# A nanobody against CheW

A protein surface that mixes greasy side chains with charged and polar groups poses a chemical problem: a binder has to cover the former without stranding the latter away from water. Here the surface belongs to the chemotaxis protein CheW from Micrococcales, and the binder is a nanobody. All structures and outcomes below come from computation, and none from measurement.

Target sequence: MSASTYVTFSLGEHLVGLPVERVQEVLGALPMTPVPRADRRVAGLLNLRGQVVTGLDLRARFALPPAQEDESAGTVVVRTPGGPVALVVDRIGDVIQVDGMQPPPATLTGPIRDLVRGAYVLADSLLLDVRLDAVLALDR

Starting nanobody: EVQLQASGGGLVQAGGSLRLSCAASRSISSMFLMGWYRQAPGKQRELVASISGSGYAIYPDSVKGRFAISRDNAENTVYLQMNSLKPEDTAVYYCNTIDGKRRDFWGQGTQVTVSS

Folding the sequences together gives this model.
């Protein structure tokens, strides 16, 4: 019954999150170098303190419509065994403690459902817990 | 362990300003996040402002443009400048940090009361 601390962020109408242990750092909008012929879900490459880091467009990964021009963008750098990966999101949210994960809501449909492990009920919304390893596996 | 000391609260008329301070017992330059939360009676604690180790600041819409978070690494202190205060900003304000090992630390609260 232990609480978990999550970094939250928005993707379209969804509030999504990761445990803080999986997050290396939180950054604002970053310019990325496009990669011709890369998977369409790759936002580009960035140089993070001398290391080349792949940027993943999470809207595209979740098969959501592209972000509107006037929305802020944030970057969540996650830890992986192969090195850091940058996740491009609409807006960085809060860092909150949650417990009592529920199954994904029945109304969650499409590719995003296969990328979500469950949800936490908040006062006015649901926080979707994403399967980070599944998100990063672009062959799916 | 990190000890956090919050100060600067008080009573102020609507439209006024206050500056909160949060002094840390250790270097803040390596913290993952530092921030301010508030809790009004009968409500849940909510984020007011956060600042990352790289200086990226996060604000909810309710305070954006009125509040500014900043840090002074030499003084190990995080500040919250609160301008154009409204009665709905009345709450106990808590300073928080998440360190490099993702451990969560909270300071004691400081009361902010905004009279109409």
């Amino acid at each position: 019954m232990s609480a978990s601390t999550y970094v939250t962020f928005s993707l379209g109408e969804h509030l999504v999150g990761l445990p803080v242990e999986r997050v290396q750092e939180v950054l604002g909008a970053l310019p990325m170098t496009p990669v011709p012929r890369a998977d369409r879900r790759v936002a580009g490459l960035l140089n993070l303190r001398g290391q080349v880091v792949t940027g993943l467009d999470l809207r595209a990964r979740f098969a959501l419509p592209p972000a509107q021009e006037d929305e802020s963008a944030g970057t969540v750098v996650v830890r992986t065994p192969g090195g850091p990966v940058a996740l491009v999101v609409d807006r960085i949210g809060d860092v909150i403690q949650v417990d009592g994960m529920q199954p994904p809501p029945a109304t969650l449909t499409g590719p995003i459902r296969d990328l979500v492990r469950g949800a936490y009920v908040l006062a006015d919304s649901l926080l979707l817990d994403v399967r980070l390893d599944a998100v990063l596996a672009l062959d799916r | 362990e990190v000890q956090l000391q919050a100060s600067g609260g008080g009573l102020v008329q609507a439209g006024g300003s206050l500056r909160l301070s949060c002094a840390a017992s250790r270097s803040i330059s390596s913290m993952f996040l530092m921030g301010w939360y508030r809790q009004a009676p009968g409500k849940q604690r909510e984020l007011v402002a956060s600042i990352s180790g790289s200086g990226y600041a996060i604000y909810p819409d309710s305070v954006k443009g009125r509040f500014a978070i900043s840090r002074d690494n030499a003084e190990n202190t995080v500040y919250l400048q609160m301008n154009s205060l409204k009665p709905e900003d009345t709450a106990v304000y808590y300073c928080n940090t998440i360190d490099g090992k993702r451990r969560d630390f909270w300071g004691q609260g400081t009361q902010v009361t905004v009279s109409s």

Numbering runs sequentially along each chain, without an antibody scheme. Mutations are always in the nanobody, and each trial is compared with the working design, the best so far. The starting nanobody has no reliable modelled placement on CheW, so its contacts are unknown.

## The binding loops

Trial 1. What do Phe32→Tyr in CDR1 and Ile58→Leu in CDR2 do together?

Prediction: Affinity is lower. Adding a hydroxyl and shifting a branch leave the placement uncertain, so no contact explains the result.

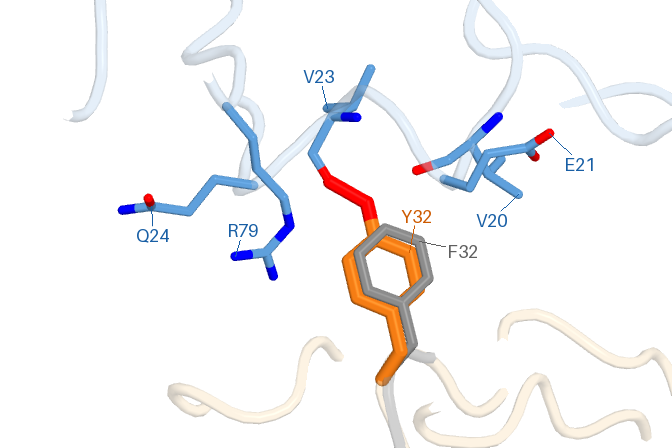
Phe32→Tyr near CheW's Val20, Glu21 and Val23, with the old side chain gray, the new one orange and target residues blue. Each close-up shows one of several predicted models, with close polar atoms joined by dashes; the text counts only contacts that most of the models share.

Trial 2. What if Ile58→Lys puts a positive charge in CDR2?

Prediction: A loss. The nanobody still has no clear position on the target.

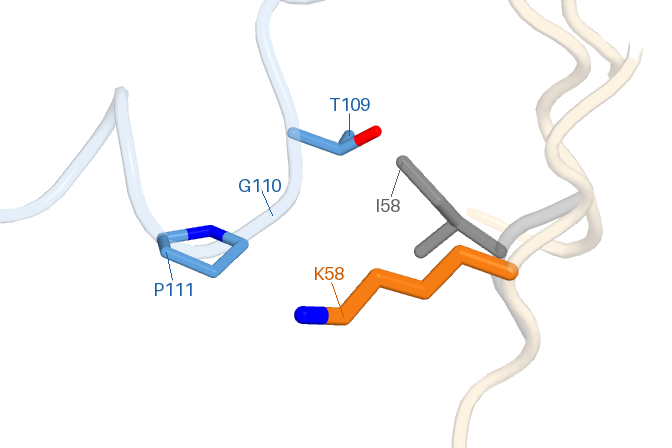
Ile58→Lys near CheW's Thr109, Gly110 and Pro111, the old binder overlaid on the new pose.

Trial 3. How does Ser52→Asp in CDR2 combine with Ile98→Val and Gly100→Thr in CDR3?

Prediction: Together they lower affinity. With the complex unresolved, their separate effects are unknown.

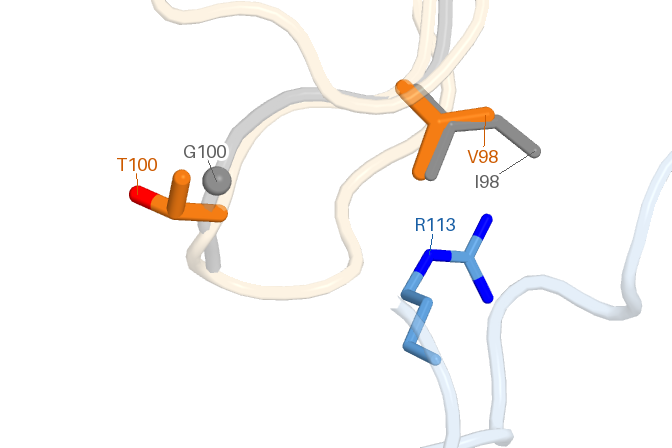
Ile98→Val and Gly100→Thr in an overlay with CheW's Arg113.

Trial 4. What follows from adding rings, through Leu33→Tyr in CDR1 and Ile98→His and Arg102→Tyr in CDR3?

Prediction: Affinity falls, and the rings find no dependable partners.

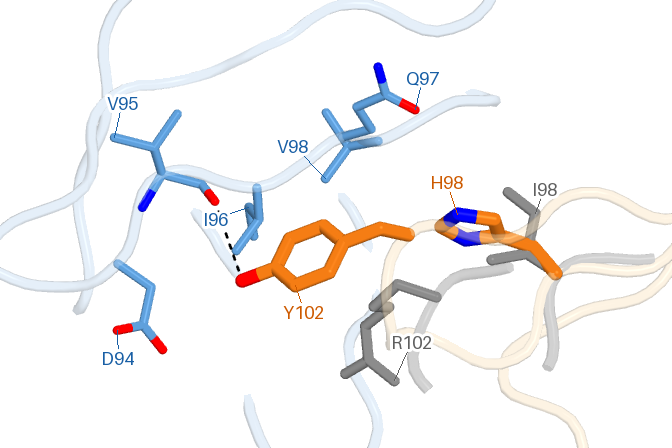
Arg102→Tyr and Ile98→His in an overlay with CheW's Asp94 to Val98.

Trial 5. What does Ser52→Asp do alone?

Prediction: It too brings a loss, with no trustworthy complex to show why.

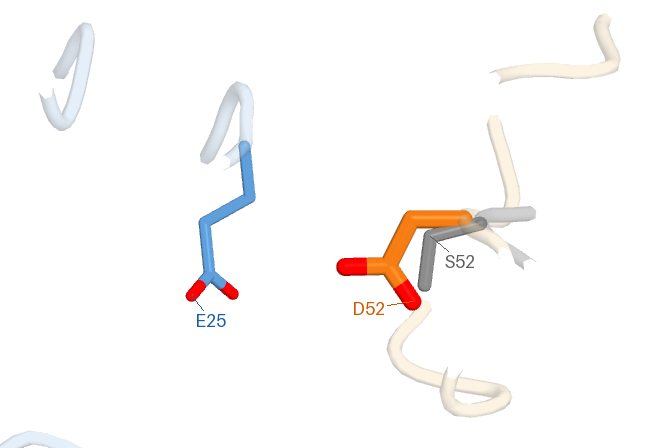
Ser52→Asp in an overlay with CheW's Glu25.

## CDR3 and its neighbours

Trial 6. What happens when Arg102→Gln removes a positive charge from CDR3?

Prediction: Affinity is lower, and the placement remains uncertain. The starting sequence is still the working design.

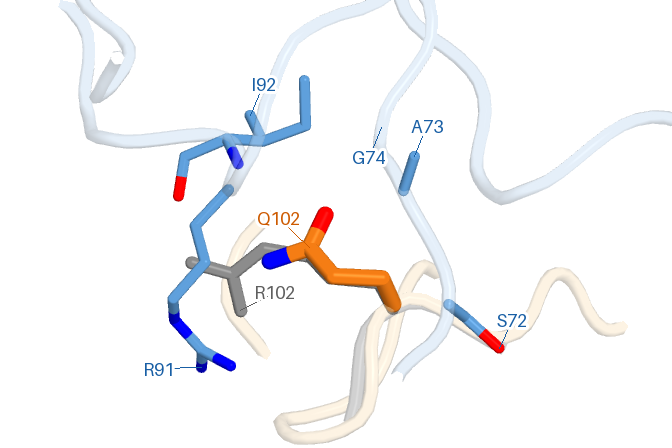
Arg102→Gln in an overlay with CheW's Ser72 to Gly74, Arg91 and Ile92.

Trial 7. What if Asp104→Tyr replaces an acid in CDR3 with an aromatic ring?

Prediction: A large gain, and the mutation enters the working design. A well-defined complex appears, in which Tyr104 rests against CheW's Thr5 and hydrogen-bonds to the backbone of its Val95. These contacts may help, but so may shedding a negative charge, since the site carries acids of its own, including Asp94.

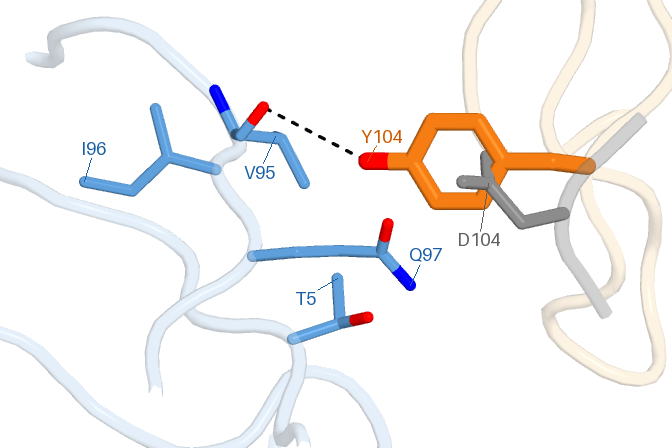
Asp104→Tyr with CheW's Thr5, Val95, Ile96 and Gln97.

Trial 8. The nanobody's Phe32 lies against CheW's Val7, Val20 and Val23, while its Gly100 has no lasting contact. What do Phe32→Leu and Gly100→Ser do?

Prediction: The pair lowers affinity. Leu32 meets the target's Val23 and Glu25 instead, and Ser100 only grazes its Arg79. The binder's Ser52 gains packing on Val26, but its Tyr104 leaves Thr5. Poorer coverage of the valines is a plausible cause, though the mutations are not separated.

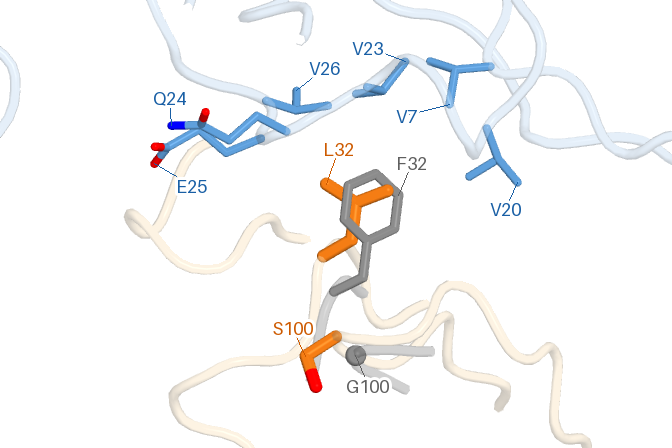
Phe32→Leu and Gly100→Ser with CheW's Val7, Val20 and Val23 to Val26.

Trial 9. In CDR2, Ser54 brushes CheW's Glu25 to Leu27. Arg102 hydrogen-bonds to the backbone of the target's Val20 and Val23 and packs on Val20, close to the like-charged Arg79. Tyr104 contacts Thr5 and Val95. How do Ser54→Arg, Arg102→Ala and Tyr104→Ala fare?

Prediction: Affinity is far lower, and the complex loses its definition. Alanine cannot make those side-chain hydrogen bonds, and Arg54 may crowd the interface. Any of the three could contribute.

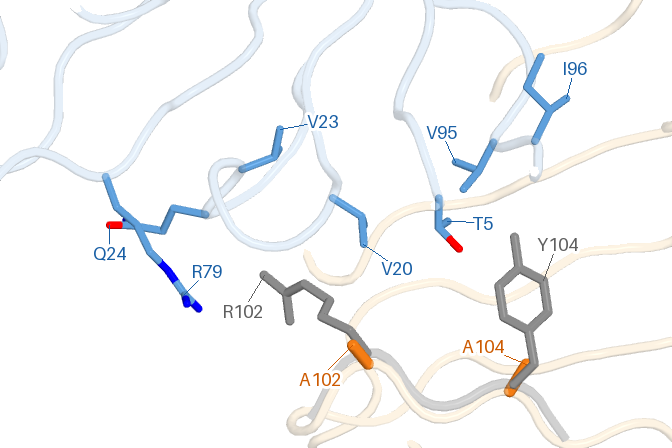
Arg102→Ala and Tyr104→Ala overlaid on the earlier pose, with CheW's Thr5, Val20, Val23 and Val95.

## CDR2 and CDR3 along the target's strands

Trial 10. Ser52 hydrogen-bonds to the backbone of CheW's Val26, and Lys101 in CDR3 has no stable partner. What comes of Ser52→Phe with Lys101→Arg?

Prediction: Affinity is much higher, and both mutations are kept. Phe52 packs against the target's Val26, Ile92 and Val95, while Arg101 makes no lasting contact. The binder's Ser54 gains packing on Leu27 as its Tyr56 loses Val26. Burying a ring among three hydrophobic side chains probably outweighs the serine's hydrogen bond, although neither mutation is tested alone.

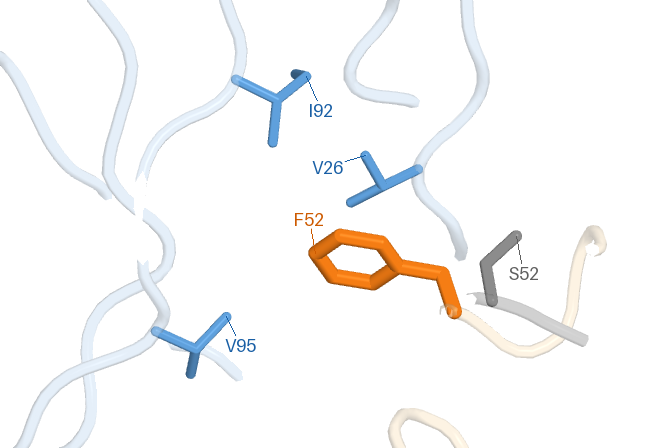
Ser52→Phe with CheW's Val26, Ile92 and Val95.

Trial 11. Arg102 now hydrogen-bonds to the backbone of CheW's Val20, Val23 and Gln24 and leans on Val20 and Glu21, still near Arg79. What does reversing its charge with Arg102→Asp do?

Prediction: A large loss. Asp102 hydrogen-bonds to the target's Thr5 and packs on Thr5 and Val20, but sits near the negative Glu21. Tyr104 also gains a bond to Thr5. Elsewhere, the framework's Tyr37 and Leu47 lose contacts with Asp94, and the binder's Ile58 loses Ile92. Arginine's reach and its ability to donate hydrogen bonds to backbone carbonyls appear to matter more than repulsion from Arg79.

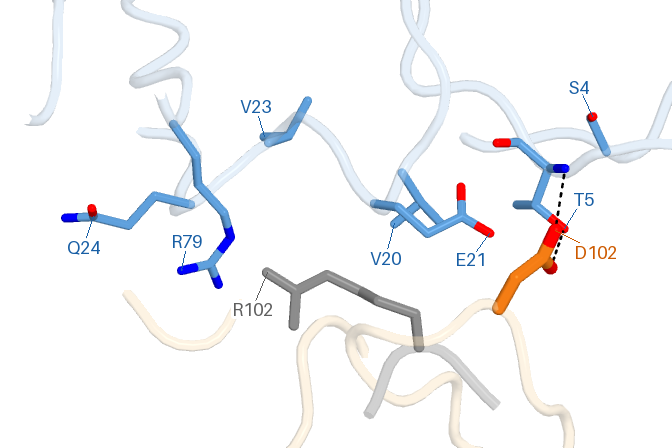
Arg102→Asp with CheW's Thr5, Val20, Glu21, Val23, Gln24 and Arg79.

Trial 12. Phe32 covers the target's Val7, Val20 and Val23, Leu33 touches its Val95, and Arg102 holds the backbone around Val23. What about Phe32→Leu, Leu33→Phe and Arg102→Trp?

Prediction: Affinity drops sharply, and no reliable placement survives. Tryptophan probably cannot reproduce arginine's hydrogen bonds, but the reshaped CDR1 may be responsible too.

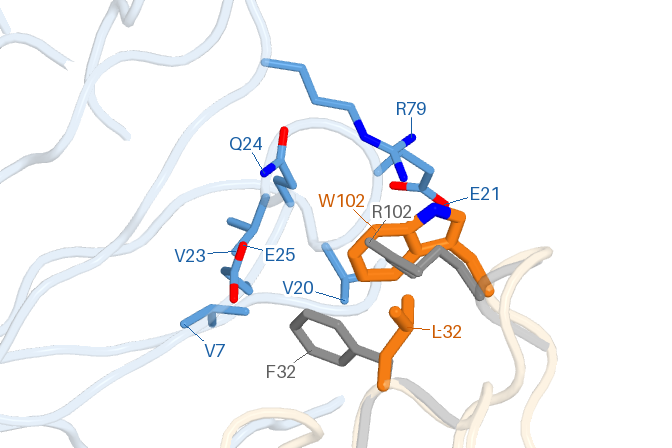
Arg102→Trp and Phe32→Leu overlaid on the earlier pose, with CheW's Val7, Val20, Glu21 and Val23.

## CDR2 and the surface around CheW's Ile92

Trial 13. Phe52 sits on the target's Val26, Ile92 and Val95. Ser54 bonds to the Val26 backbone and touches Leu27, and Tyr56 covers Leu27, Gly28 and Ile92. What results from Phe52→Leu, Ser54→Thr and Tyr56→Ile?

Prediction: The loss is large, and the complex becomes uncertain. Smaller, branched side chains may cover this surface less well than two rings, though Thr54 could also play a part.

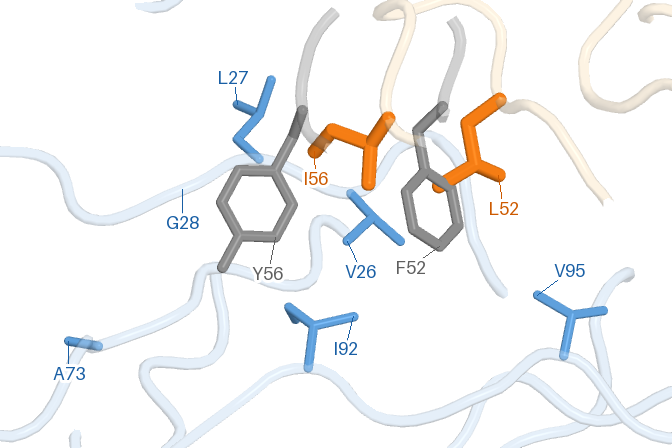
Tyr56→Ile and Phe52→Leu with CheW's Val26 to Gly28, Ile92 and Val95.

Trial 14. Both Phe52 and Ile58 press on CheW's Ile92. How do Phe52→Tyr and Ile58→Gly affect the design?

Prediction: Affinity is lower. Tyr52 keeps all the phenylalanine's partners, but Gly58 makes no lasting contact, and the binder's Tyr37 loses its hydrogen bond to Asp94. The missing side chain at 58 is a likely cause, although burying the new hydroxyl could also be costly.

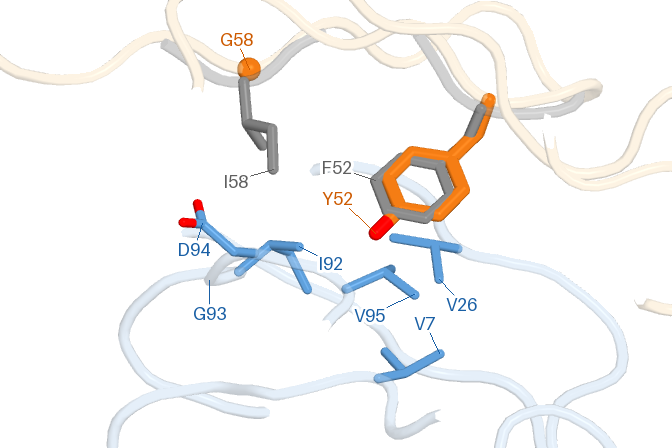
Phe52→Tyr and Ile58→Gly with CheW's Val26 and Ile92 to Val95.

Trial 15. Tyr56 spans the target's Leu27, Gly28 and Ile92. What does Tyr56→Ile do by itself?

Prediction: A loss. Ile56 retains Leu27 and Gly28 but not Ile92, and the binder's Arg102 stops packing on Glu21. The longer ring seems better able to bridge the two stretches of CheW.

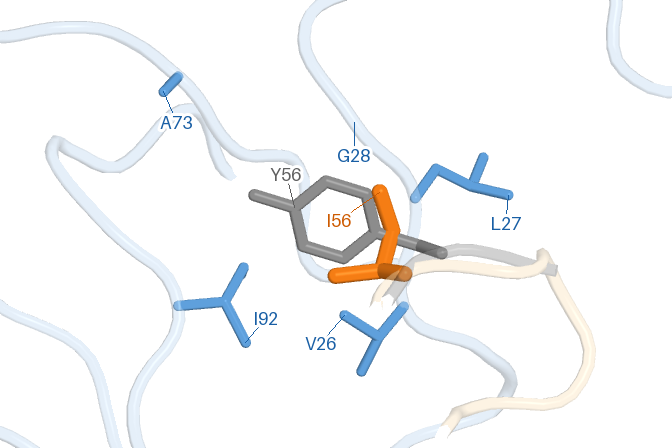
Tyr56→Ile with CheW's Val26 to Gly28 and Ile92.

Trial 16. Ala57 has no stable target contact, and Ile58 touches CheW's Ile92. In CDR3, Tyr104 packs on the target's Thr5 and Gln97 and bonds to the Val95 backbone. What do Ala57→Leu, Ile58→Val and Tyr104→Ser do?

Prediction: Affinity is higher, and all three join the working design. Val58 still reaches Ile92, neither Leu57 nor Ser104 holds a contact, and Ser54 stops packing on Leu27. These contacts do not explain the gain. The ring at 104 is dispensable here, which suggests that removing aspartate mattered in trial 7.

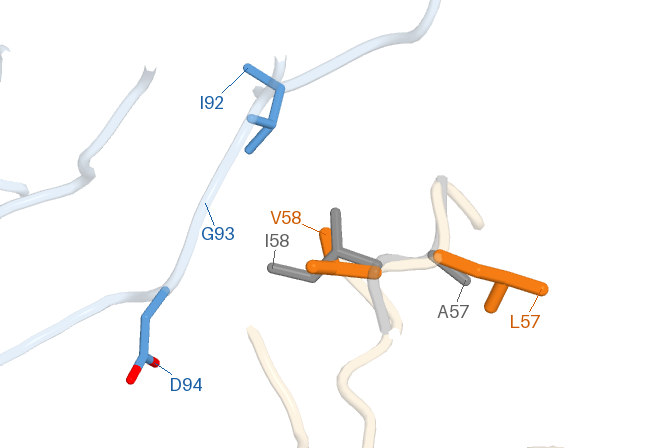
Ile58→Val and Ala57→Leu with CheW's Ile92, Gly93 and Asp94.

## CDR1, CDR3 and the target's valines

Trial 17. Leu33 rests on CheW's Val95. Arg102 bonds to the backbone of its Val20 and Val23 and packs on Val20 and Glu21. What happens with Leu33→Ile and Arg102→Leu?

Prediction: Affinity declines. Both new residues preserve the packing, but Leu102 makes no hydrogen bonds, and the binder's Tyr37 loses its bond to the Val95 backbone. Packing alone is probably insufficient at 102, though Ile33 may contribute to the loss.

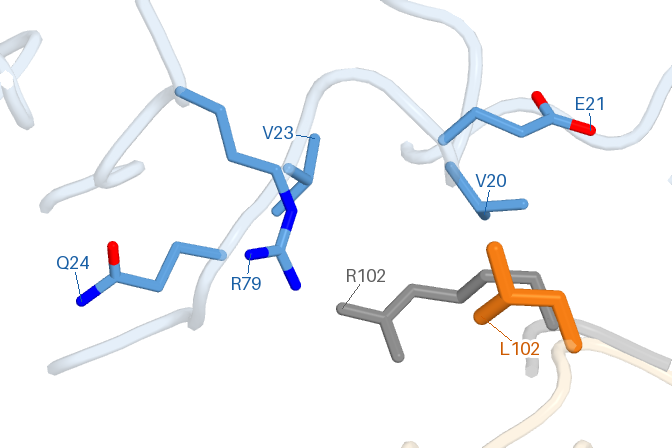
Arg102→Leu with CheW's Val20, Glu21, Val23, Gln24 and Arg79.

Trial 18. Phe32 contacts the target's Val7 and Val23, and Ile98 its Val95. What is the effect of Phe32→Gln with Ile98→Ala?

Prediction: A large loss, leaving no dependable complex. One side chain turns polar and the other shrinks, which plausibly weakens two hydrophobic contacts at once.

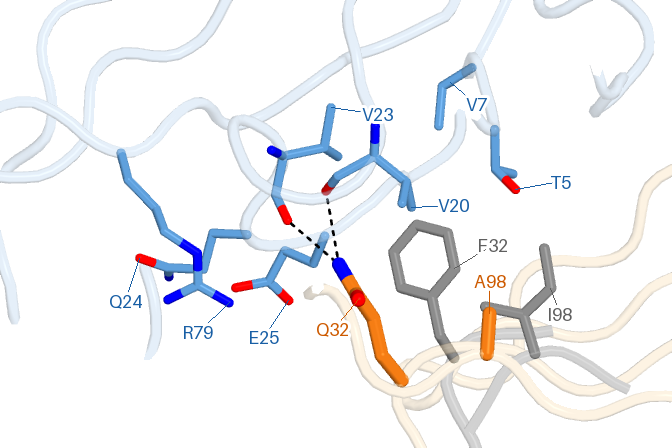
Phe32→Gln and Ile98→Ala with CheW residues including Val7, Val20 and Val23.

## The whole interface

The best design comes from trial 16 and carries Ser52→Phe, Ala57→Leu, Ile58→Val, Lys101→Arg and Asp104→Ser. Its modelled interface is well defined, and its predicted affinity is far higher than at the start.

Final nanobody: EVQLQASGGGLVQAGGSLRLSCAASRSISSMFLMGWYRQAPGKQRELVASIFGSGYLVYPDSVKGRFAISRDNAENTVYLQMNSLKPEDTAVYYCNTIDGRRRSFWGQGTQVTVSS

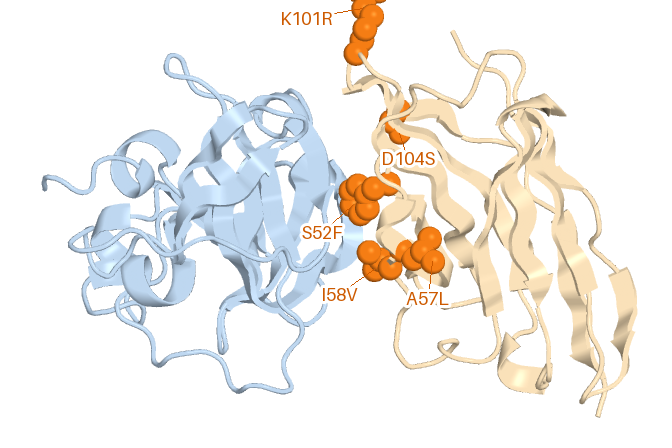
The final complex, with CheW pale blue, the nanobody pale orange and side chains that differ from the start as orange spheres.

The predictions favor hydrophobic cover for CheW's strands. The binder's Phe52 sits over Val26, Ile92 and Val95, Tyr56 bridges Leu27 and Ile92, and valine or isoleucine at 58 also meets Ile92. Its Phe32 covers Val7 and Val23, while Leu33 and Ile98 pack on Val95. Of these positions, only 56 is tested alone within a defined complex.

They also favor hydrogen bonds to the target's backbone: from Arg102 to Val20 and Val23, from Ser54 to Val26, and from the framework's Tyr37 to Val95. Tyr37 bonds to CheW's Asp94 as well, with Leu47 packed alongside.

The predictions argue against aspartate at binder positions 102 and 104, against giving up arginine's hydrogen bonds, and against replacing the rings at 32, 52 and 56 with aliphatic or polar side chains.